# Mutating a minibinder against a cyanobacterial hydrogenase maturation protease

The starting design is an 80-residue helical minibinder that lays its first and fourth helices against a hydrogenase maturation protease from Cyanophyceae.

Target sequence: MMDYLIIGFGNTLRGDDGVGPQVAEAIAQWQLANVRSRSVHQLTPELAAEIAQAQTVIFVDATVQGETVQWRAIAAGAEAPCTAHYADPRSLLVISQILYGRSPQAYELLIPAVDFSFGETLSETTKNNLKVALEKLKKILGSDLQKA

Starting binder: MTQREREQQDIEAFLVHQIMNVLAAAPGPLTRDEVFERLKEYAKTAEISEDEKRIVERFSEGERQRLARRLIDRVIEKLN

The two are predicted to dock like this:
Amino acid sequence: MMDYLIIGFGNTLRGDDGVGPQVAEAIAQWQLANVRSRSVHQLTPELAAEIAQAQTVIFVDATVQGETVQWRAIAAGAEAPCTAHYADPRSLLVISQILYGRSPQAYELLIPAVDFSFGETLSETTKNNLKVALEKLKKILGSDLQKA
Amino acid sequence: MTQREREQQDIEAFLVHQIMNVLAAAPGPLTRDEVFERLKEYAKTAEISEDEKRIVERFSEGERQRLARRLIDRVIEKLN
């Protein structure tokens, strides 16, 4: 059983689209008890099994909307249409509920991103937003997890 | 958990996602049999990733169809 599962997703070969994976990799280096992180290029349905084992899941993704790091609660919702070929956070919560009988408390952490050119380097704007995102996650995952 | 149990989890998650896609693409409500027939047609024409092919190849078509029938009931029950 884990308290937090962090899933950073995006294409690390497309500039700022790699920011979610970079967050997940940074959190893995913190080696926090009861925190697990995953860095993946895209969300896939089989992640639902691990999601079902967490108390809280945090999906970390790049966004082209807005100028600040955004923190949003999400839920497995009957209203969310699932027409995409790829899994998305809400569909994974639904799969977790259907197959494993539970779905964790869930959030999105959205990191403003501006440059999706081929390459592994984040823009300066997105590097700054990455730093803000890590500061937020440190507080969320923070000193209480170290005392577990 | 055995390798076969992990393979079972993976195929079930894959199939549930496909069933959800079939339901979402439909213009209106579908019966269980209509979902199953659309899922079979989707499987014939869908392009799937290499990772998805690896999951699917672990099971015969008959095994996948039997799993899909059970999973359709669970998905419809949960979403309705």
């Amino acid at each position: 059983m884990m308290d937090y599962l962090i899933i950073g997703f995006g294409n690390t070969l497309r500039g700022d689209d790699g920011v979610g994976p970079q967050v997940a990799e940074a959190i893995a280096q913190w080696q926090l008890a009861n925190v697990r992180s995953r860095s993946v290029h895209q969300l896939t349905p089989e992640l639902a099994a691990e999601i079902a084992q967490a108390q809280t899941v945090i999906f970390v993704d790049a966004t082209v909307q807005g100028e600040t790091v955004q923190w949003r609660a999400i839920a497995a919702g009957a209203e969310a249409p699932c027409t995409a070929h790829y899994a998305d956070p809400r569909s994974l919560l639904v799969i977790s509920q259907i197959l494993y009988g539970r779905s964790p408390q869930a959030y999105e952490l959205l990191i403003p991103a501006v440059d999706f050119s081929f390459g592994e380097t984040l823009s300066e704007t997105t590097k700054n937003n990455l730093k803000v995102a890590l500061e937020k996650l440190k507080k969320i995952l923070g000193s209480d997890l170290q005392k577990a | 958990m055995t390798q076969r149990e992990r393979e079972q989890q993976d195929i079930e998650a894959f199939l549930v996602h496909q069933i959800m896609n079939v339901l979402a693409a439909a213009p209106g409500p579908l019966t269980r049999d209509e979902v199953f027939e659309r899922l079979k047609e989707y499987a014939k024409t869908a392009e799937i990733s290499e990772d998805e092919k690896r999951i699917v190849e672990r099971f015969s078509e008959g095994e996948r169809q039997r799993l899909a029938r059970r999973l359709i009931d669970r998905v419809i029950e949960k979403l309705n």

On helix 1, the binder's Val16, His17 and Met20 gather around the target's Ile95, while Asn21 hydrogen-bonds to the backbone of the target's Ala84 in a nearby loop. On helix 4, Arg74, Val75 and Lys78 meet the target's Ile98.

All structures and effects here come from comparing computed models, and none has been measured. Each trial mutates the parent sequence, the best binder so far, and only an improvement is carried forward.

## Trial 1: lysine in place of Leu71

The binder's Leu71, on helix 4, grazes the target's Leu99. With lysine here, the binder is predicted to hold the target much less firmly, and no reliable bound arrangement emerges. So light a contact hardly explains the loss; the leucine may instead support the binder's own fold.

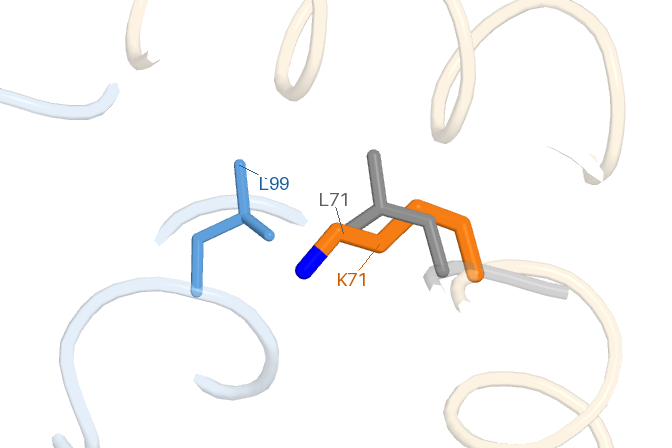
Lysine in place of Leu71 near the target's Leu99, with the old side chain gray, the new one orange and target residues blue. These views use one predicted model apiece and draw its polar contacts as dashes; the description keeps to bonds found in a majority of the models.

## Trial 2: glutamate in place of Gln9

The binder's Gln9, on helix 1, rests against the target's Tyr100. Taken on its own, glutamate appears to disfavor binding in the model. It keeps that contact and adds a hydrogen bond to Tyr100, while the binder's Asn21 loses its backbone bond. The new bond may not repay the cost of partly burying a charge.

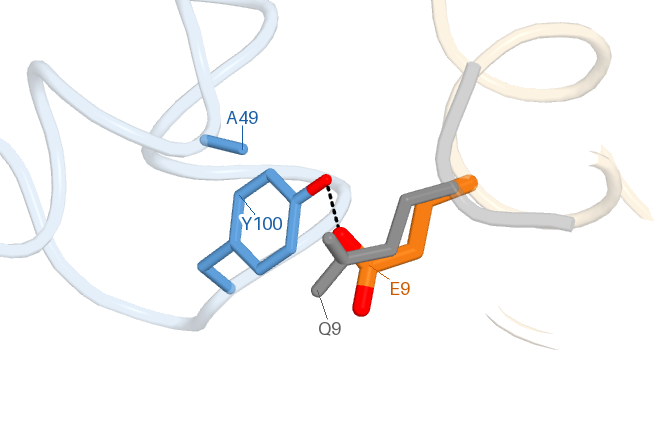
Glutamate in place of Gln9, with the target's Ala49 and Tyr100.

## Trial 3: tyrosine in place of Lys78

The binder's Lys78 lies against the target's Gln97 and Ile98. Tyrosine seems to enhance predicted affinity, and this variant becomes the parent sequence. The ring keeps both neighbors and reaches the target's Val94, although the binder's Val16 leaves Ile98. A broad aromatic face probably covers this largely nonpolar patch better than a flexible, charged chain.

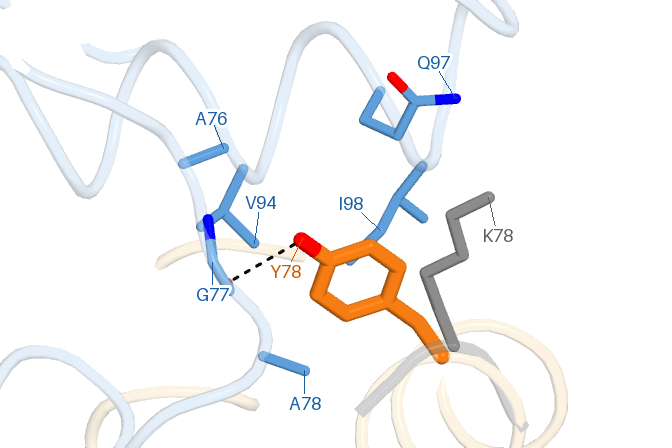
Tyrosine in place of Lys78, with the target's Val94, Gln97 and Ile98.

## Trial 4: valine in place of Met20, glutamine in place of Tyr42

The binder's Met20 touches the target's Ser91 and Val94, and Tyr42, on helix 2, hydrogen-bonds to the target's His85. For this variant, binding is expected to fall far below that of the parent sequence. Val20 keeps those neighbors and adds the target's Ala78, but Gln42 has no lasting contact and the binder shifts. Either shortened side chain could be responsible.

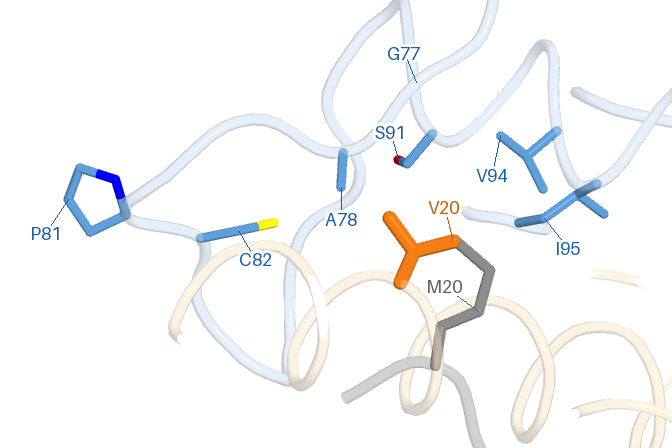
Valine in place of Met20, with the target's Ala78, Ser91 and Val94.

## Trial 5: phenylalanine in place of Val16, aspartate in place of Ala24

The binder's Val16 sits against the target's Leu99, and Ala24 brushes the target's Pro81 and Cys82. Once both mutations are made, the predicted interaction is severely undermined, and the binder cannot be placed reliably. Crowding by the ring or a charge beside nonpolar residues could each be the cause.

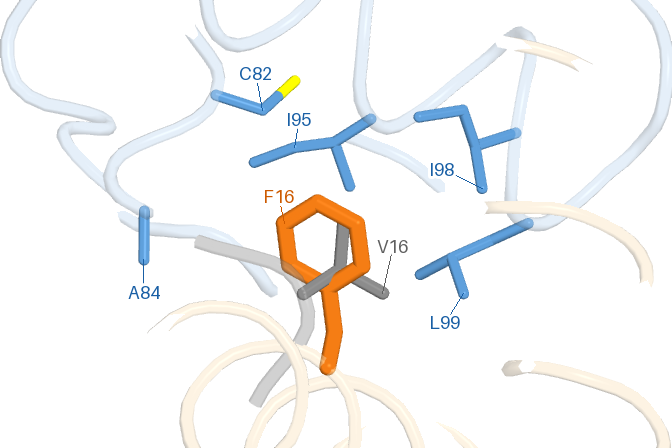
Phenylalanine in place of Val16, with the target's Ile95, Ile98 and Leu99.

## Trial 6: methionine in place of Ala25

The binder's Ala25, on helix 1, makes no persistent contact with the target. With methionine, the modelled binder holds the target about as firmly. The longer chain just reaches the target's His85, and the binder's Asn21 loses its backbone bond. Losing that bond therefore need not be costly.

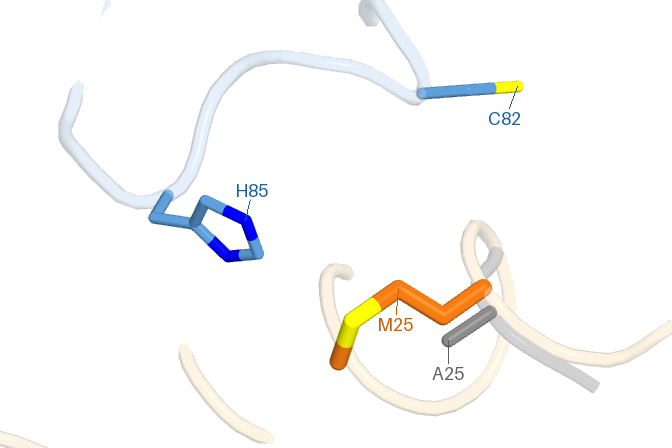
Methionine in place of Ala25, with the target's Cys82 and His85.

## Trial 7: isoleucine in place of Ala13, lysine in place of Tyr78

The binder's Ala13 meets the target's Pro45, while Tyr78 covers the target's Val94, Gln97 and Ile98. Taken together, the mutations appear to disfavor binding strongly in the model. Lys78 gives up Val94, undoing the earlier gain. Ile13 adds the target's Leu99, but its bulk may disturb the neighboring His17, which leaves the target's Ala87 and Ile95 and picks up His85.

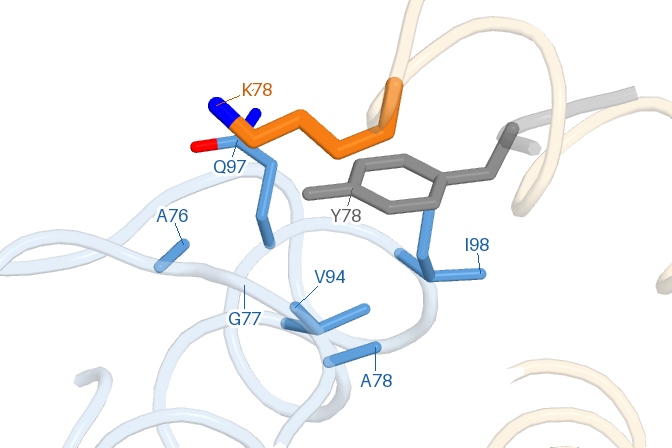
Lysine in place of Tyr78, with the target's Val94, Gln97 and Ile98.

## Trial 8: glycine in place of Ala24, glutamine in place of Glu52

The binder's Ala24 skims the target's Pro81 and Cys82; Glu52, on helix 3, has no regular partner on the target. The pair seems to leave predicted affinity intact. Gly24 lightly touches the target's Cys82 and Thr83, and Gln52 grazes its Pro45 and Glu46. Both positions probably lie at the margin of the interface.

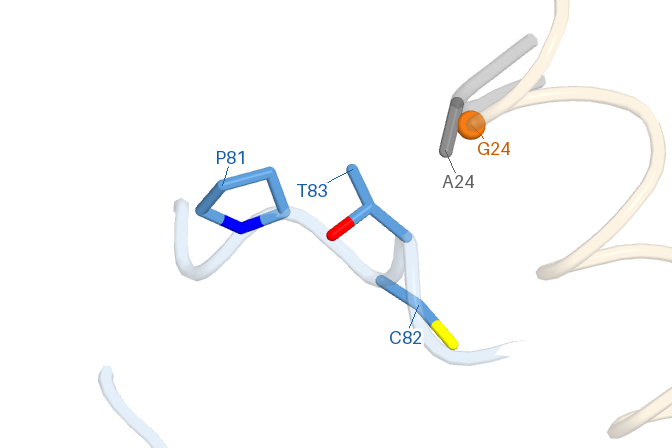
Glycine in place of Ala24, with the target's Pro81, Cys82 and Thr83.

## Trial 9: alanine in place of Met20

The binder's Met20 extends to the target's Ser91 and Val94. For the alanine variant, binding is expected to decrease sharply relative to the parent sequence. Ala20 loses both contacts and only brushes the target's Ala78. This single mutation suggests that methionine's long, nonpolar chain fills space that a methyl group leaves empty, a reading that also fits the valine variant.

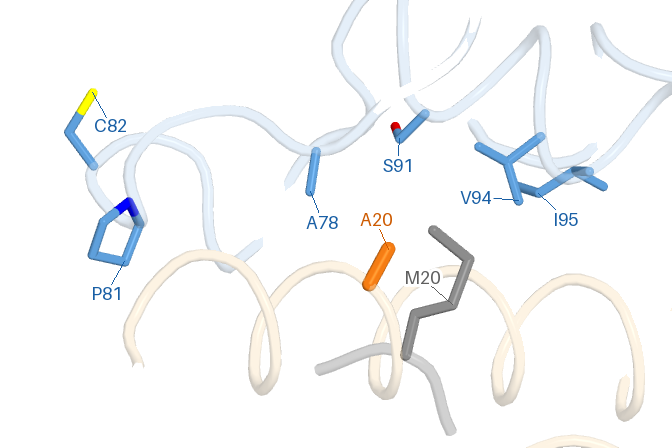
Alanine in place of Met20, with the target's Ala78, Ser91 and Val94.

## Trial 10: arginine in place of Gln9, lysine in place of Tyr78

The binder's Gln9 adjoins the target's Tyr100, and Tyr78 spans the target's Val94, Gln97 and Ile98. Once these mutations are made, the computed interaction is greatly weakened. Arg9 trades Tyr100 for the target's Ala49, and Lys78 falls short of Val94. Removing the ring probably explains part of the loss, and the arginine may add to it.

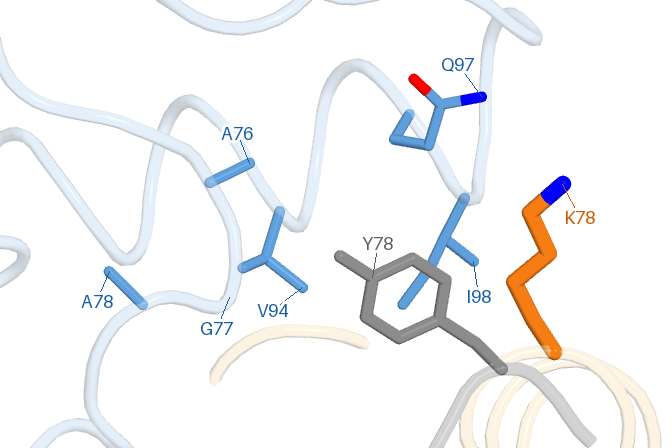
Lysine in place of Tyr78, with the target's Val94, Gln97 and Ile98.

## Trial 11: isoleucine in place of His17, leucine in place of Asn21

The binder's His17 nestles among the target's Pro45, Tyr86, Ala87 and Ile95, and Asn21 bonds to the backbone of the target's Ala84. With both mutations, the binder is predicted to hold the target far less firmly. Ile17 loses Tyr86, Leu21 lies along the target's loop from Cys82 to Ala84, and the binder shifts. Nonpolar chains may suit this loop poorly, since they cannot bond to its backbone, but the two effects cannot be separated.

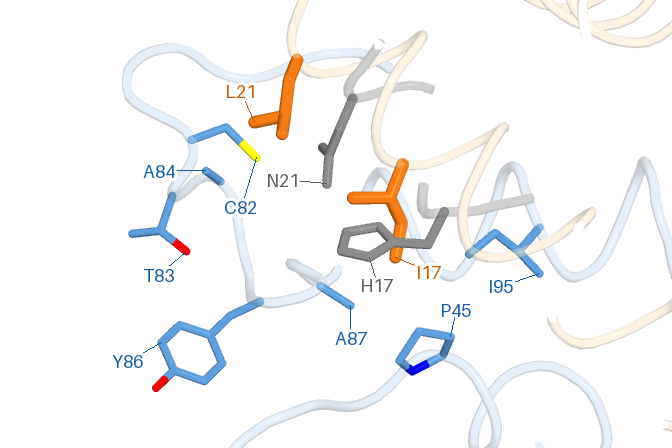
Isoleucine in place of His17 and leucine in place of Asn21, with the target's Pro45, Ala84, Tyr86 and Ile95.

## Trial 12: valine in place of Ala13, threonine in place of Ile55

The binder's Ala13 rests on the target's Pro45, and Ile55, on helix 3, grazes the target's Glu46. Together, the mutations appear to disfavor binding in the model. The binder repositions, bringing Val13 against the target's Thr83 and Ile95, while Thr55 has no stable contact. As with isoleucine, a branched chain may fit poorly at position 13, though neither is tested alone.

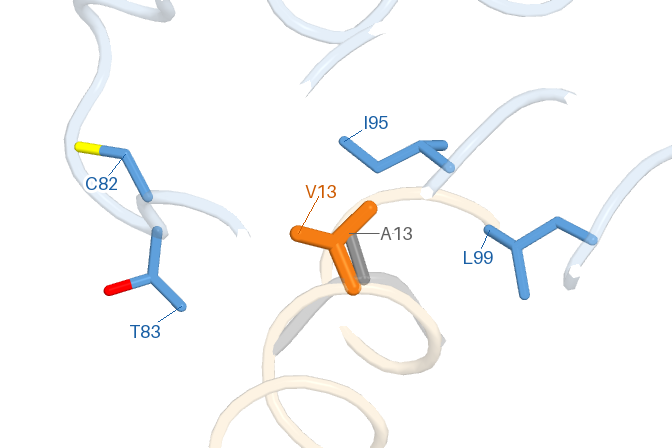
Valine in place of Ala13, with the old binder laid onto the new pose beside the target's Thr83 and Ile95.

## Trial 13: phenylalanine in place of both Ala24 and Arg74

The binder's Ala24 lightly meets the target's Pro81 and Cys82. Arg74 lies against the target's Leu99 and hydrogen-bonds to the backbone of its Ile98. The two rings seem to diminish predicted affinity considerably. Phe24 settles against Pro81, but Phe74 merely brushes Ile98 and cannot replace the bond. Losing the arginine is a plausible cause, although bulk at position 24 may contribute.

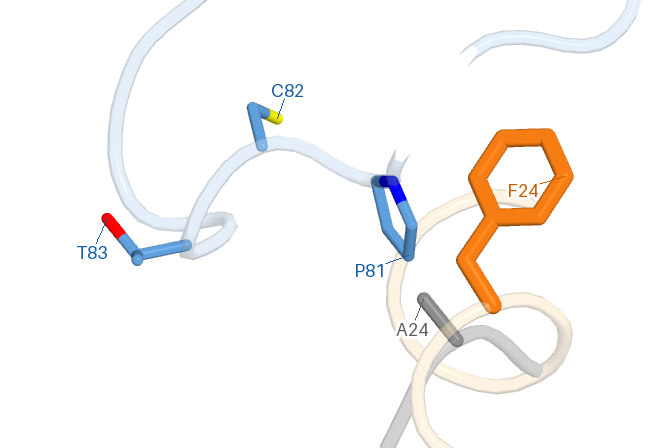
Phenylalanine in place of Ala24, with the target's Pro81, Cys82 and Thr83.

## Trial 14: glutamine in place of Asn21, histidine in place of Asp51

The binder's Asn21 bonds to the backbone of the target's Ala84, while Asp51, on helix 3, makes no sustained target contact. For this variant, binding is expected to increase, and it becomes the parent sequence. Gln21 bonds to the backbone of both Ala84 and His85, and His51 touches and hydrogen-bonds to the target's Glu46. Glutamine's extra reach and the exchange of an acid for a donor near Glu46 could both help; neither can take sole credit.

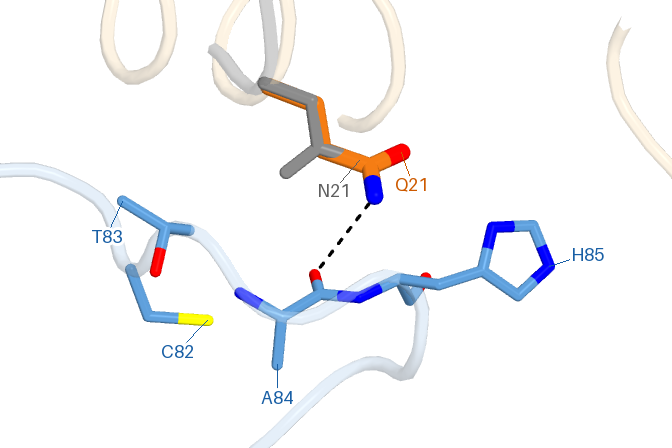
Glutamine in place of Asn21, with the target's Ala84 and His85.

## Trial 15: methionine in place of Ala25

In the new parent sequence, the binder's Ala25 still lacks a lasting target contact. Once methionine is introduced, the predicted interaction is essentially preserved. Met25 finds no consistent partner either, which suggests that this position lies outside the working interface.

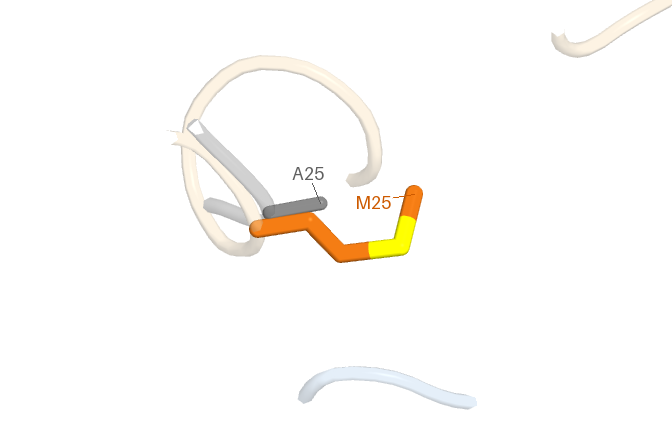
Methionine in place of Ala25, with no target residue close enough to be drawn.

## Trial 16: valine in place of Phe14

The binder's Phe14, on helix 1, just reaches the target's Pro45. With valine, the binder is predicted to hold the target about as firmly. Val14 brushes the target's Pro45 and Glu46, so the ring probably contributes little. The binder's Gln9 also parts from the target's Tyr100 at no evident cost.

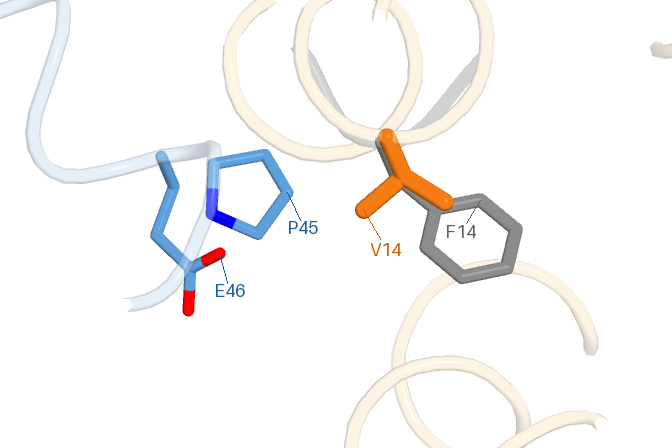
Valine in place of Phe14, with the target's Pro45 and Glu46.

## Trial 17: histidine in place of Asp10, glutamine in place of Met20

The binder's Asp10 lies against the target's Glu46, and Met20 now touches the target's Pro81, Ser91, Val94 and Ile95. Taken together, the mutations appear to disfavor binding heavily in the model. His10 stays against Glu46. Gln20 bonds to the Ser91 backbone but gives up Pro81 and Ile95, while the binder's Gln21 and His51 lose their bonds to Ala84 and Glu46, respectively. A polar amide probably suits this nonpolar site poorly, though His10 may share responsibility.

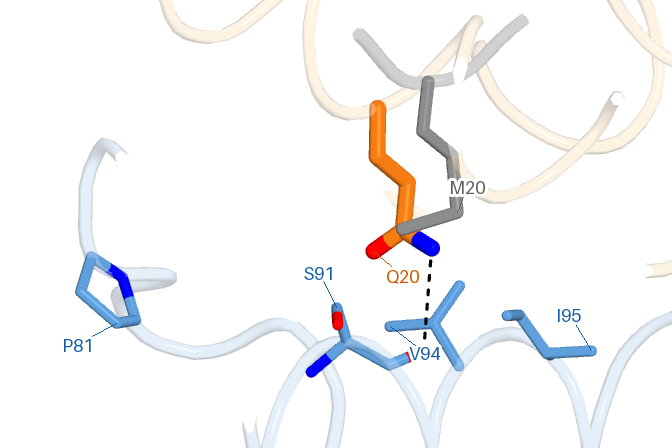
Glutamine in place of Met20, with the target's Pro81, Ser91, Val94 and Ile95.

## Trial 18: lysine in place of both Gln9 and Tyr78

The binder's Gln9 contacts the target's Tyr100, and Tyr78 lies across the target's Val94, Gln97 and Ile98. The two lysines seem to diminish predicted affinity. Lys9 stays against Tyr100, while Lys78 again misses Val94. Losing the tyrosine could account for the decline, leaving the effect of Lys9 uncertain.

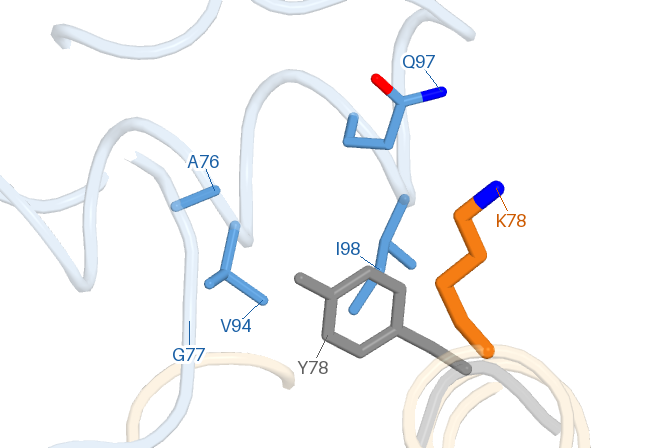
Lysine in place of Tyr78, with the target's Val94, Gln97 and Ile98.

## The final design

The best design comes from trial 14 and carries glutamine in place of Asn21, histidine in place of Asp51 and tyrosine in place of Lys78. It is predicted to bind better than the starting design, and its interface is modelled with confidence.

Final binder: MTQREREQQDIEAFLVHQIMQVLAAAPGPLTRDEVFERLKEYAKTAEISEHEKRIVERFSEGERQRLARRLIDRVIEYLN

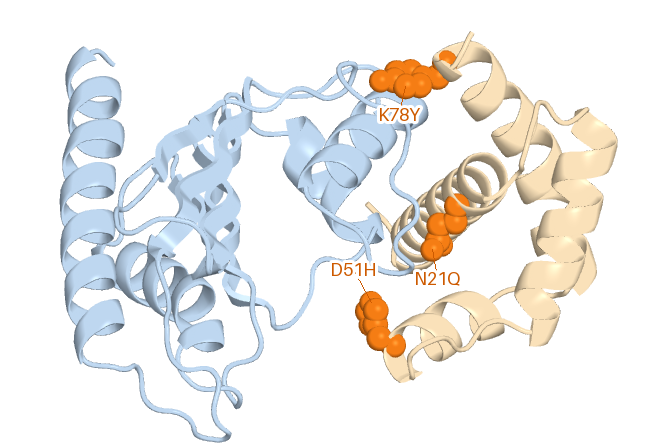
The final complex, with the target pale blue, the binder pale orange and side chains that differ from the start as orange spheres.

## What this target wants from a binder

The predictions favor nonpolar cover for the target helix bearing Val94, Ile95, Ile98 and Leu99. The clearest evidence supports a long, hydrophobic methionine at binder position 20 and an aromatic tyrosine at 78. Leu71 also matters despite its slight contact.

Around that core, the predictions favor hydrogen-bond donors: Gln21 for the backbone of the target's Ala84 and His85, His51 for its Glu46, and Arg74 for the backbone of its Ile98 and Leu99. Support for these, and for keeping the binder's small Ala13, compact Val16 and ring-bearing His17, comes from paired mutations and is less certain.

The models argue against shortening Met20, putting lysine at binder position 71 or 78, or putting glutamate at 9. More tentatively, they discourage a polar chain at 20 and bulk or charge at 24. Binder positions 14, 25 and 52 tolerate the mutations tried. An added hydrogen bond does not by itself assure a predicted gain, as the binder's Glu9 and Gln20 variants show.